# Side chains at the surface of a Lactobacillus iners acetyltransferase

The binder covers a mostly helical surface near the amino terminus of ribosomal-protein-alanine acetyltransferase from Lactobacillus iners. It is a 63-residue minibinder that meets this surface with four strands and nearby loops. All structures and effects on binding here come from a predictive model, and none is measured.

Target sequence: MTFNPIKVKINGLQYYLRKADSSDLVNILDLQYQLCPRPLCWNIKYLTTEITNPENIYLVLYCRQQLAAVLGLKMSSDEGHIAFIGVKLEYQFQGIGTLLLQQAITLVQNNYVDKITLEVNVKNVHAQRIYRKMGFIPDSIRKNYYATLQEDAINMVLKL

Starting binder sequence: GFPYKLVVSPNLVVFLPDDNEIEIAYRDGKAWKLLAEVRFPEPATRATARAAAERLYRERILR

Predicted structure:
């Protein structure tokens, strides 16, 4: 999958959004480890496979040389699945999550797929509210989806 | 304890997916690549992780 890079200003700062590649690997993992408790299913080997898969696209948002946010999208014939979305703490609450979600929606629509899905922790009320505001609807509960935390996930679906 | 990441050098970084395993990444030009995965019989420490990363980098990359 391809993505035309985008320059965007947010609160007076210039950001650059582009498709991830192998140069971003350590920065993406660092962000994932900062946002999610260990042990994680993400590691160097897994993320390398994800970024290089032609059916996937990872987007990275940089401010200067600092990674601010990541979104991972996996495409199939039936759905676009958001494998990961994260915004570094110092960049949160500026609409970056919504910006990335909108790009994912556009990518899914441009590939003639009629739904986009994600999982979100039942305890992550803030992210759930953002997703509902964008039109995602709860579909099912996955018990103990986050096995190391013993926490449930909500499957959410947006019909396009 | 040992944090989730150890920066050994600008071209060599270690991640800990769990307490007993390290994943070592090295920079080749602009790209990061997997150098090795190492499992320890006991939880990794800064010293054992750094030593393994430095040894494997020297053995596999600097030749």
């Amino acid at each position: 999958m391809t993505f035309n890079p985008i320059k965007v200003k947010i609160n007076g700062l210039q950001y650059y959004l582009r498709k991830a590649d192998s140069s971003d690997l350590v920065n993406i993992l660092d962000l994932q480890y900062q946002l999610c408790p260990r042990p994680l299913c993400w590691n160097i080997k897994y993320l390398t496979t994800e970024i290089t898969n032609p059916e996937n696209i990872y987007l990275v948002l940089y401010c200067r040389q600092q990674l601010a946010a990541v979104l991972g999208l996996k495409m199939s014939s039936d759905e676009g699945h958001i494998a990961f979305i994260g915004v570094k703490l110092e960049y949160q609450f500026q609409g970056i999550g919504t910006l990335l979600l909108q790009q994912a929606i556009t990518l899914v629509q441009n590939n003639y797929v009629d739904k986009i899905t994600l999982e979100v922790n039942v305890k992550n009320v803030h992210a759930q509210r953002i997703y509902r505001k964008m039109g995602f609807i709860p579909d099912s509960i996955r018990k103990n989806y986050y096995a190391t935390l013993q926490e449930d996930a909500i499957n959410m679906v947006l019909k396009l | 304890g040992f944090p989730y990441k150890l920066v050994v050098s600008p071209n060599l970084v270690v991640f800990l997916p769990d307490d007993n395993e390290i994943e070592i990444a090295y920079r080749d030009g602009k790209a990061w690549k997997l150098l090795a995965e190492v499992r320890f019989p006991e939880p990794a420490t800064r010293a054992t992780a750094r030593a393994a990363a430095e040894r494997l980098y020297r053995e596999r990359i600097l030749r």

On the target, the site mixes hydrophobic and aromatic residues (Leu25, Val26, Leu29, Tyr33, Ile44) with polar and charged ones (Ser22, Ser23, Asp30, Gln34, Arg38, Asn43). Every substitution is in the binder. Each candidate is made from the running best, initially the starting sequence, and compared with it.

## The loops near target Asp30 and Arg38

After valine 7 to threonine and aspartate 18 to arginine, does predicted binding go down? No, it goes up. Position 7, in the first strand, has no lasting contact with the target, and loop position 18 only grazes target Arg38 with either side chain. The contacts do not explain the gain, and neither substitution can be credited separately. Both are carried forward in the new running best.

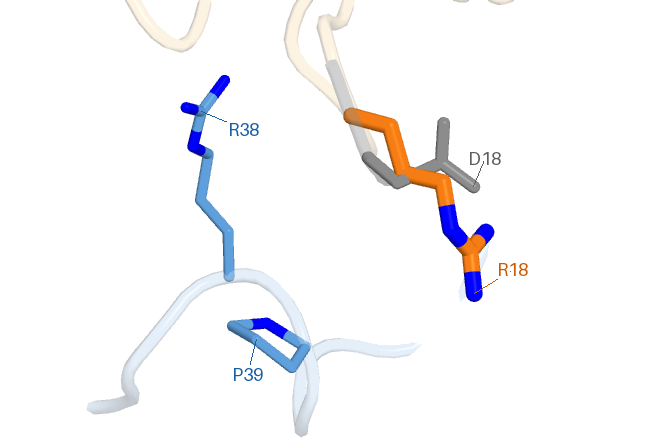
Aspartate 18 to arginine beside target Arg38 and Pro39, with the old side chain in gray, the new one in orange and the target's residues in blue. Only one of the repeated predictions is pictured each time, with dashes for its possible hydrogen bonds; the text goes by what most predictions agree on, which may be fewer bonds.

Is glycine 1 to asparagine a predicted gain, a loss or a wash? A wash. The binder's first residue gains a polar side chain but still makes no stable contact with the target. The running best keeps its glycine.

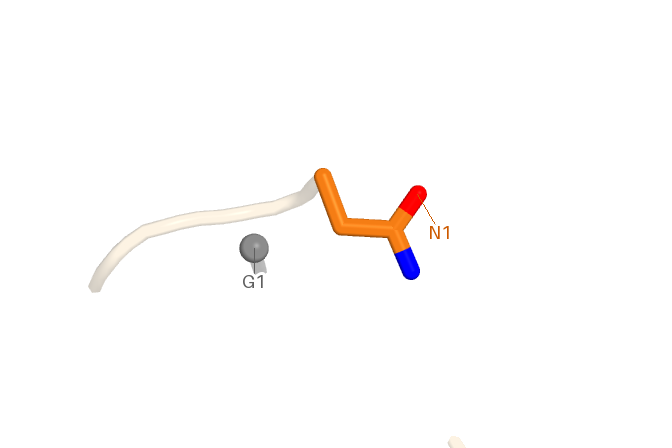
Glycine 1 to asparagine, with the old binder laid onto the new pose and no target residue near enough to draw.

Would tyrosine 4 to tryptophan with glutamate 23 to tyrosine bind more weakly than the running best, or more strongly? Far more weakly, the model predicts, and the pair is dropped. In its loop, binder Tyr4 hydrogen-bonds to target Asp30 and rests against Asp30 and Tyr33. Tryptophan keeps the bond and lies against Tyr33 and Gln34. In the third strand, binder Glu23 touches target Asn43 and Ile44 and hydrogen-bonds to the Ile44 backbone, whereas tyrosine keeps only the Asn43 contact. Losing the hold on Ile44 is a plausible cause, though this pair alone cannot establish it.

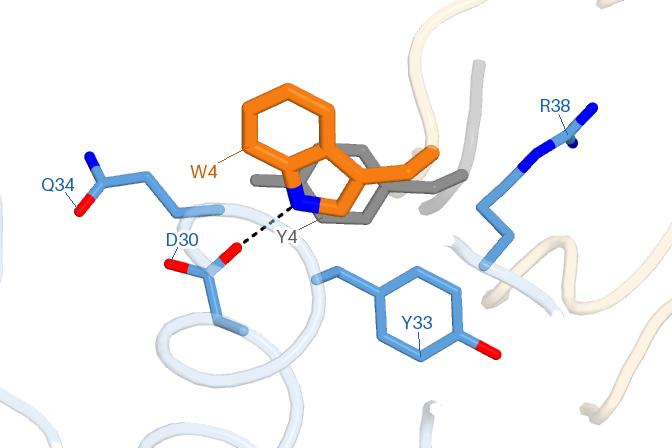
Tyrosine 4 to tryptophan, with target Asp30, Tyr33, Gln34 and Arg38.

Is the candidate with tyrosine 4 to aspartate and arginine 18 to threonine predicted to be a poorer binder? Yes, and it is set aside. Binder Asp4 lies against target Tyr33 and Arg38 but loses the hydrogen bond to Asp30, for which a second carboxylate is a poor partner. Binder Thr18 brushes Arg38 much as arginine does, so the visible change is at position 4.

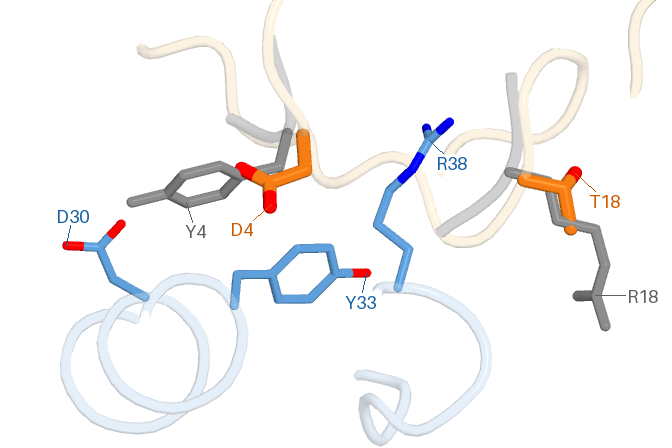
Tyrosine 4 to aspartate and arginine 18 to threonine, with target Asp30, Tyr33 and Arg38.

## The fourth strand and target Ser22 to Val26

Is it true that tryptophan 32 to methionine leaves predicted binding unaffected? No, it drops sharply, and the substitution is rejected. Binder Trp32 makes a backbone-to-backbone hydrogen bond with target Ser22 and covers Ser23, Leu25 and Val26. With methionine, the model cannot place the binder reliably. A slim, flexible chain probably cannot replace the broad, rigid indole ring.

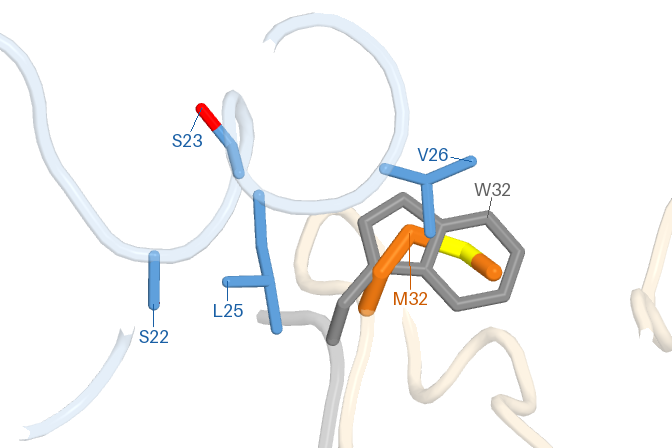
Tryptophan 32 to methionine, with target Ser22, Ser23, Leu25 and Val26.

Could tryptophan 32 to tyrosine boost binding? No, it is predicted to reduce it greatly, so tryptophan stays. Tyrosine retains the backbone bond to target Ser22 and the contacts with Leu25 and Val26, and binder Ala31 now touches Ser22, but the Ser23 contact disappears. Together with methionine, this suggests that the site needs the full size and shape of the indole.

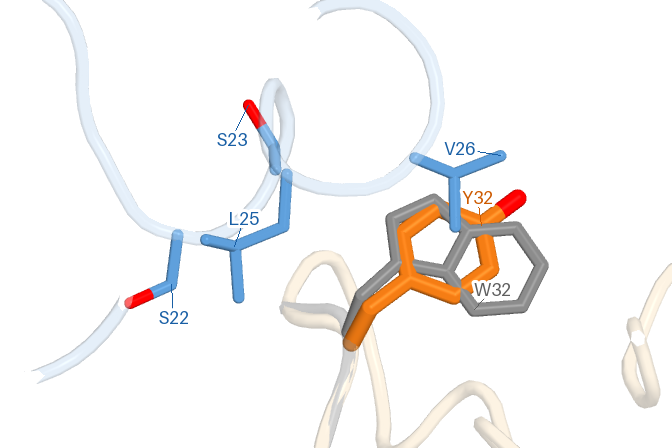
Tryptophan 32 to tyrosine, with target Ser22, Ser23, Leu25 and Val26.

## The polar contacts with target Asp30, Arg38 and Asn43

After asparagine 11 to aspartate and aspartate 19 to proline, does predicted binding go down? Yes, and the pair is not kept. Loop position 11 has no regular contact with the target in either form. Binder Asp19, also in a loop, forms a salt bridge with target Arg38, which uncharged proline only skims. The missing charge pair is the likelier explanation.

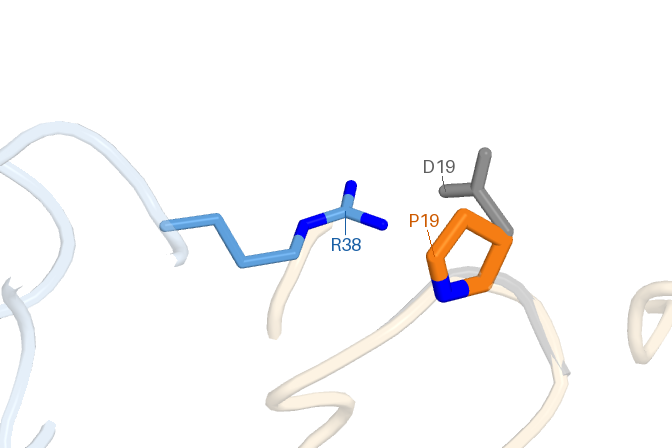
Aspartate 19 to proline, with target Arg38.

Do tyrosine 4 to methionine and glutamate 23 to asparagine make a predicted gain, a loss or a wash? A loss, so the running best stands. Binder Met4 meets target Tyr33 and Arg38 but has no hydrogen to donate to Asp30. Binder Asn23, shorter than glutamate, hardly reaches target Asn43 and loses Ile44 altogether. Either change could be responsible.

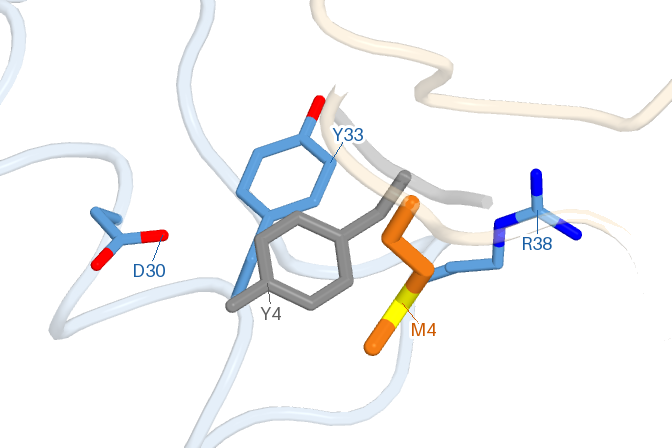
Tyrosine 4 to methionine, with target Asp30, Tyr33 and Arg38.

Would tyrosine 4 to valine with glutamate 37 to lysine bind more weakly or more strongly? More weakly, by prediction, and neither is kept. Binder Val4 touches target Tyr33 and Arg38 and gives up Asp30. Position 37, in the fourth strand, makes no persistent contact with either charge. Suspicion again falls on the lost Asp30 bond, although the charge reversal may contribute.

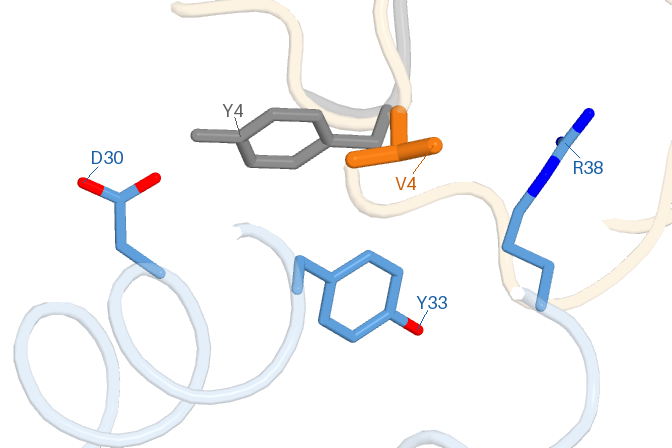
Tyrosine 4 to valine, with target Asp30, Tyr33 and Arg38.

## The strands facing the target's helices

Is the candidate with lysine 5 to tyrosine and leucine 16 to aspartate expected to be a poorer binder? Yes, far poorer, and it is discarded. In the running best, Lys5 in the first strand forms a salt bridge with target Asp30, and loop residue Leu16 makes a backbone hydrogen bond to target Arg38. Tyrosine removes the positive charge, and aspartate might disturb the loop. The candidate has no dependable pose, so these explanations remain guesses.

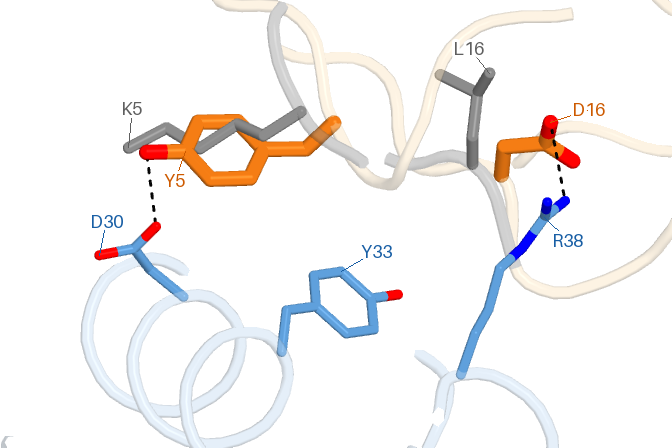
Lysine 5 to tyrosine and leucine 16 to aspartate, with target Asp30, Tyr33 and Arg38.

Is it true that glutamate 23 to threonine with isoleucine 24 to tryptophan leaves predicted binding unaffected? No, it falls steeply, and the pair is dropped. Threonine may be too short to make glutamate's bond to the target Ile44 backbone. Its neighbor in the third strand, Ile24, only grazes Ile44, and a bulky tryptophan there could upset the binder's own packing. The model finds no convincing placement that might separate these effects.

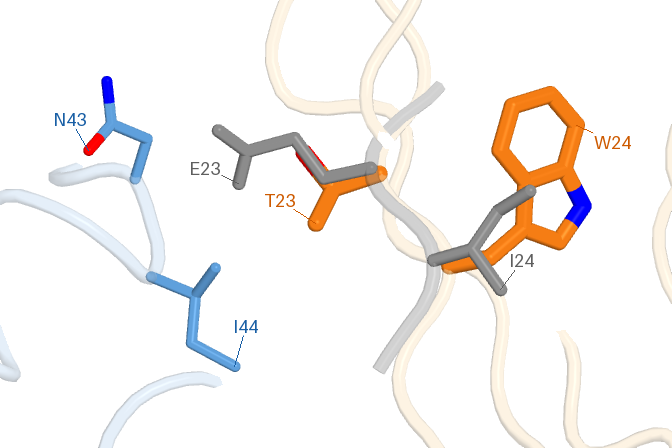
Glutamate 23 to threonine and isoleucine 24 to tryptophan, with target Asn43 and Ile44.

Could tyrosine 4 to phenylalanine with glutamate 23 to glutamine boost binding? No, the prediction is a reduction, and the running best is unchanged. Phenylalanine lacks tyrosine's hydroxyl, so it loses target Asp30 and settles against Tyr33 and Arg38. Binder Gln23 keeps the contact with target Asn43 and the bond to the Ile44 backbone, but no longer packs against Ile44. Even these conservative changes appear costly, though their shares are unknown.

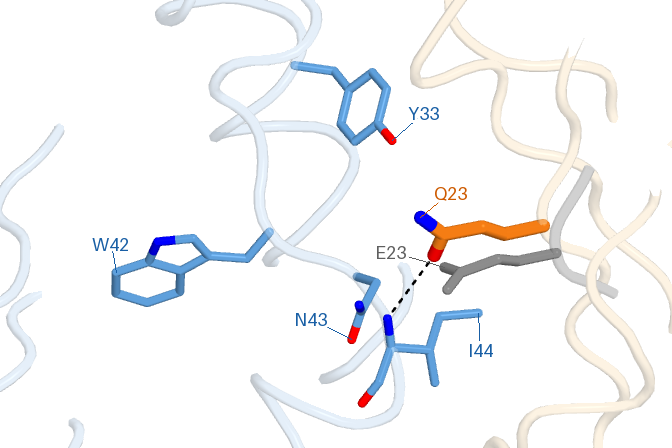
Glutamate 23 to glutamine, with target Tyr33, Trp42, Asn43 and Ile44.

After valine 13 to threonine and alanine 25 to glutamate, does predicted binding go down? Yes, by a wide margin, and both are rejected. Binder Val13, in the second strand, rests on target Val26, while binder Ala25, in the third, lightly touches Val26 and Ile44. Both substitutions bring polar groups to a hydrophobic patch, and glutamate adds bulk and charge. That mismatch may be why the model cannot settle on a pose.

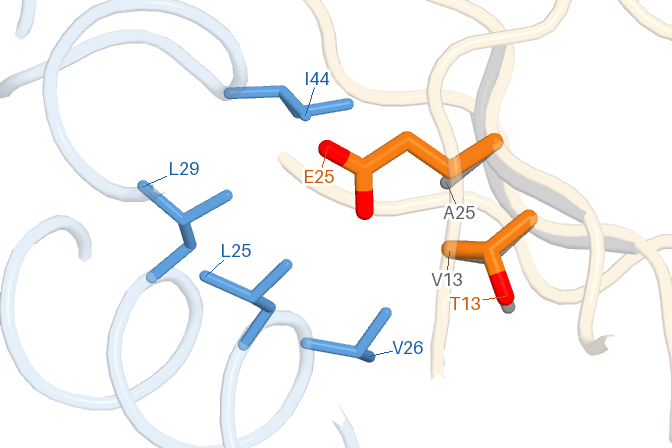
Alanine 25 to glutamate and valine 13 to threonine, laid onto the earlier design's pose, with target Leu25, Val26, Leu29 and Ile44.

## The binder's amino-terminal segment and the patch around target Tyr33

Are glycine 1 to asparagine and asparagine 11 to aspartate together a predicted gain, a loss or a wash? A gain, and both enter the running best. Neither loop position holds a contact with the target before or after, so the contacts offer no explanation. Since Asn1 alone makes little difference, the benefit may come from Asp11 or from the combination. This also points to Pro19 as the problem in the earlier candidate containing Asp11.

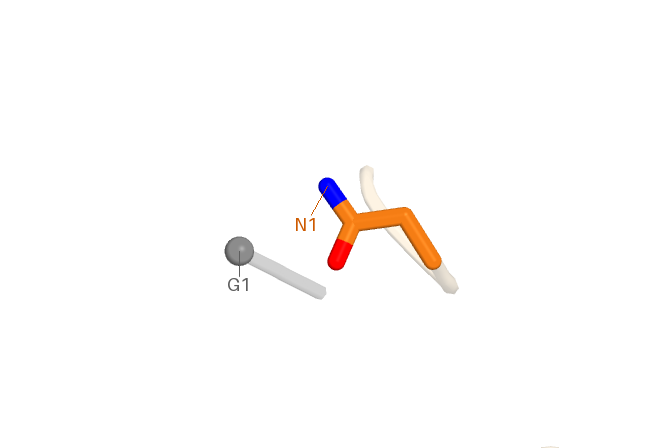
Glycine 1 to asparagine, with the old binder laid onto the new pose and no target residue within drawing range.

Would lysine 5 to arginine with phenylalanine 15 to leucine bind more weakly or more strongly? Much more weakly, according to the model, so neither is adopted. Binder Arg5 preserves the salt bridge with target Asp30 and adds contact with Val26. Binder Phe15, in the second strand, spans target Val26, Leu29 and Tyr33, but leucine leaves all three and touches Ile44 instead. Although binder Tyr4 picks up Leu29, the missing ring is the likelier cause.

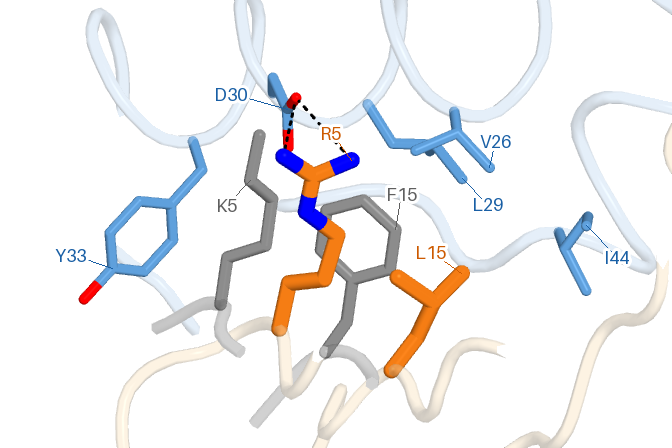
Phenylalanine 15 to leucine and lysine 5 to arginine, with target Val26, Leu29, Asp30, Tyr33 and Ile44.

Is the candidate with phenylalanine 15 to tyrosine predicted to be a poorer binder? Yes, and phenylalanine stays. Tyrosine packs against target Leu29, Tyr33 and Ile44 and gains hydrogen bonds to Asp30 and the Val26 backbone. However, binder Tyr4 loses its bond and packing with Asp30, and binder Val13 loses Val26. The added hydroxyl seems to win its bonds at the expense of its neighbors' contacts.

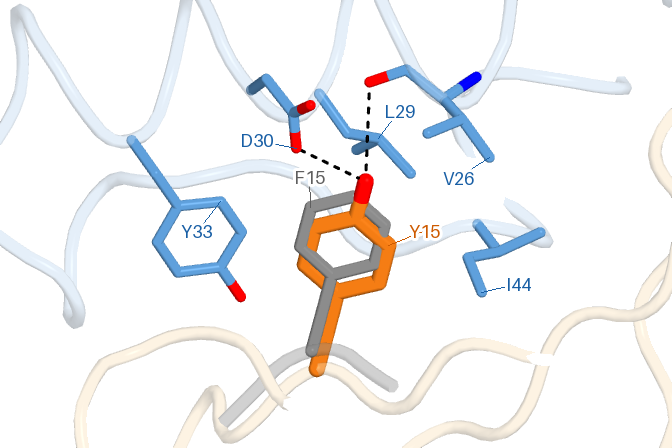
Phenylalanine 15 to tyrosine, with target Val26, Leu29, Asp30, Tyr33 and Ile44.

Is it true that tyrosine 4 to asparagine with proline 17 to glutamate leaves predicted binding unaffected? No, it drops a long way, and the pair is set aside. Binder Asn4 still touches target Tyr33 but hydrogen-bonds to Arg38 instead of Asp30. Loop residue Pro17 skims Tyr33 and Arg38, whereas glutamate meets target Asn43. Binder Phe15 gains contact with target Ile44, and binder Asp19 loses its salt bridge with Arg38. Removing the rigid proline may let the loop shift, compounding the loss at Asp30.

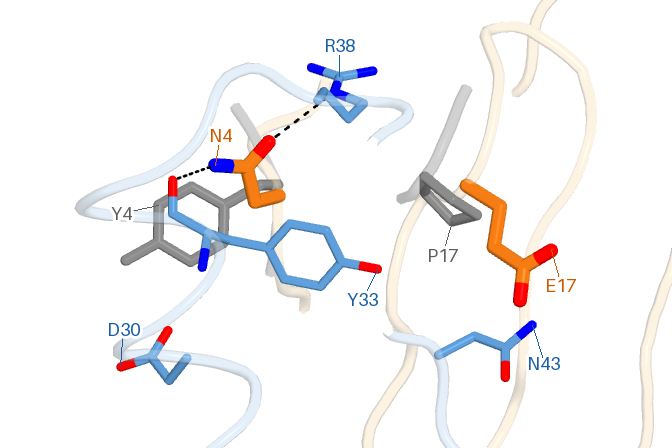
Tyrosine 4 to asparagine and proline 17 to glutamate, with target Asp30, Tyr33, Arg38 and Asn43.

Could tyrosine 4 to tryptophan on its own boost binding? Yes, it is predicted to, and it joins the running best. The indole has an NH donor and keeps the hydrogen bond to target Asp30, while its packing moves from Asp30 and Tyr33 to Tyr33 and Gln34. A broader ring that preserves the bond probably explains the gain. The result also implicates Tyr23 in the earlier loss alongside Trp4, although positions 1 and 11 now differ too.

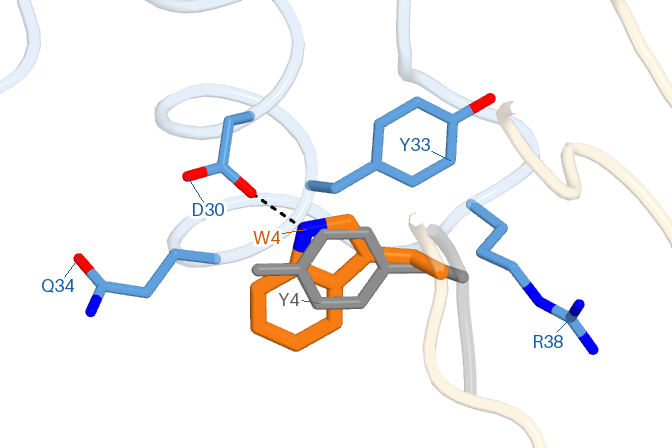
Tyrosine 4 to tryptophan, with target Asp30, Tyr33, Gln34 and Arg38.

## What this surface wants from a binder

The best design overall carries glycine 1 to asparagine, tyrosine 4 to tryptophan, valine 7 to threonine, asparagine 11 to aspartate and aspartate 18 to arginine. It is predicted to bind far better than the start, with a confidently modelled interface.

Final binder sequence: NFPWKLTVSPDLVVFLPRDNEIEIAYRDGKAWKLLAEVRFPEPATRATARAAAERLYRERILR

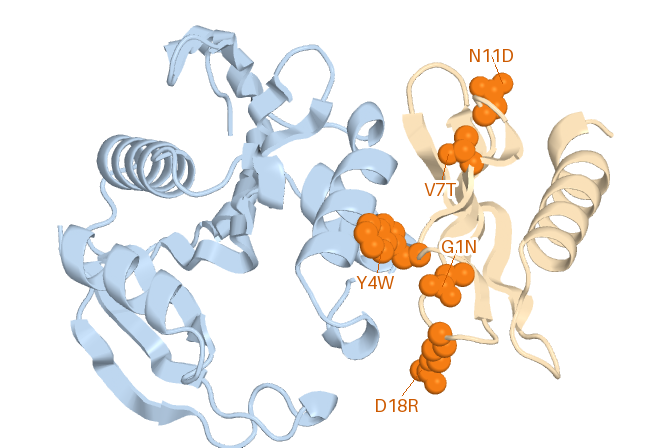
The whole final complex, with the target in pale blue, the binder in pale orange and the side chains that differ from the start as orange spheres.

The predictions favor three aromatic anchors on the binder. Position 32 needs tryptophan over target Ser23, Leu25 and Val26. Position 15 suits a plain phenyl ring over target Val26, Leu29 and Tyr33. Position 4 suits a large ring that can also donate a hydrogen bond to target Asp30, with tryptophan ahead of tyrosine. Binder Val13 and Leu34 add hydrophobic contact with target Val26 and Ile44, although Leu34 is never varied.

Around these, the predictions favor keeping the polar partners: a positive side chain at binder position 5 for target Asp30, Asp19 and the Leu16 backbone for target Arg38, and Glu23 for the target Ile44 backbone. This evidence is less direct, because those substitutions all come in pairs.

The predictions disfavor smaller side chains at the aromatic anchors, polar groups aimed at the Val26 patch, and new hydrogen bonds that displace existing contacts. Positions with little or no target contact can bring predicted gains too, but the contacts give no rule for choosing them.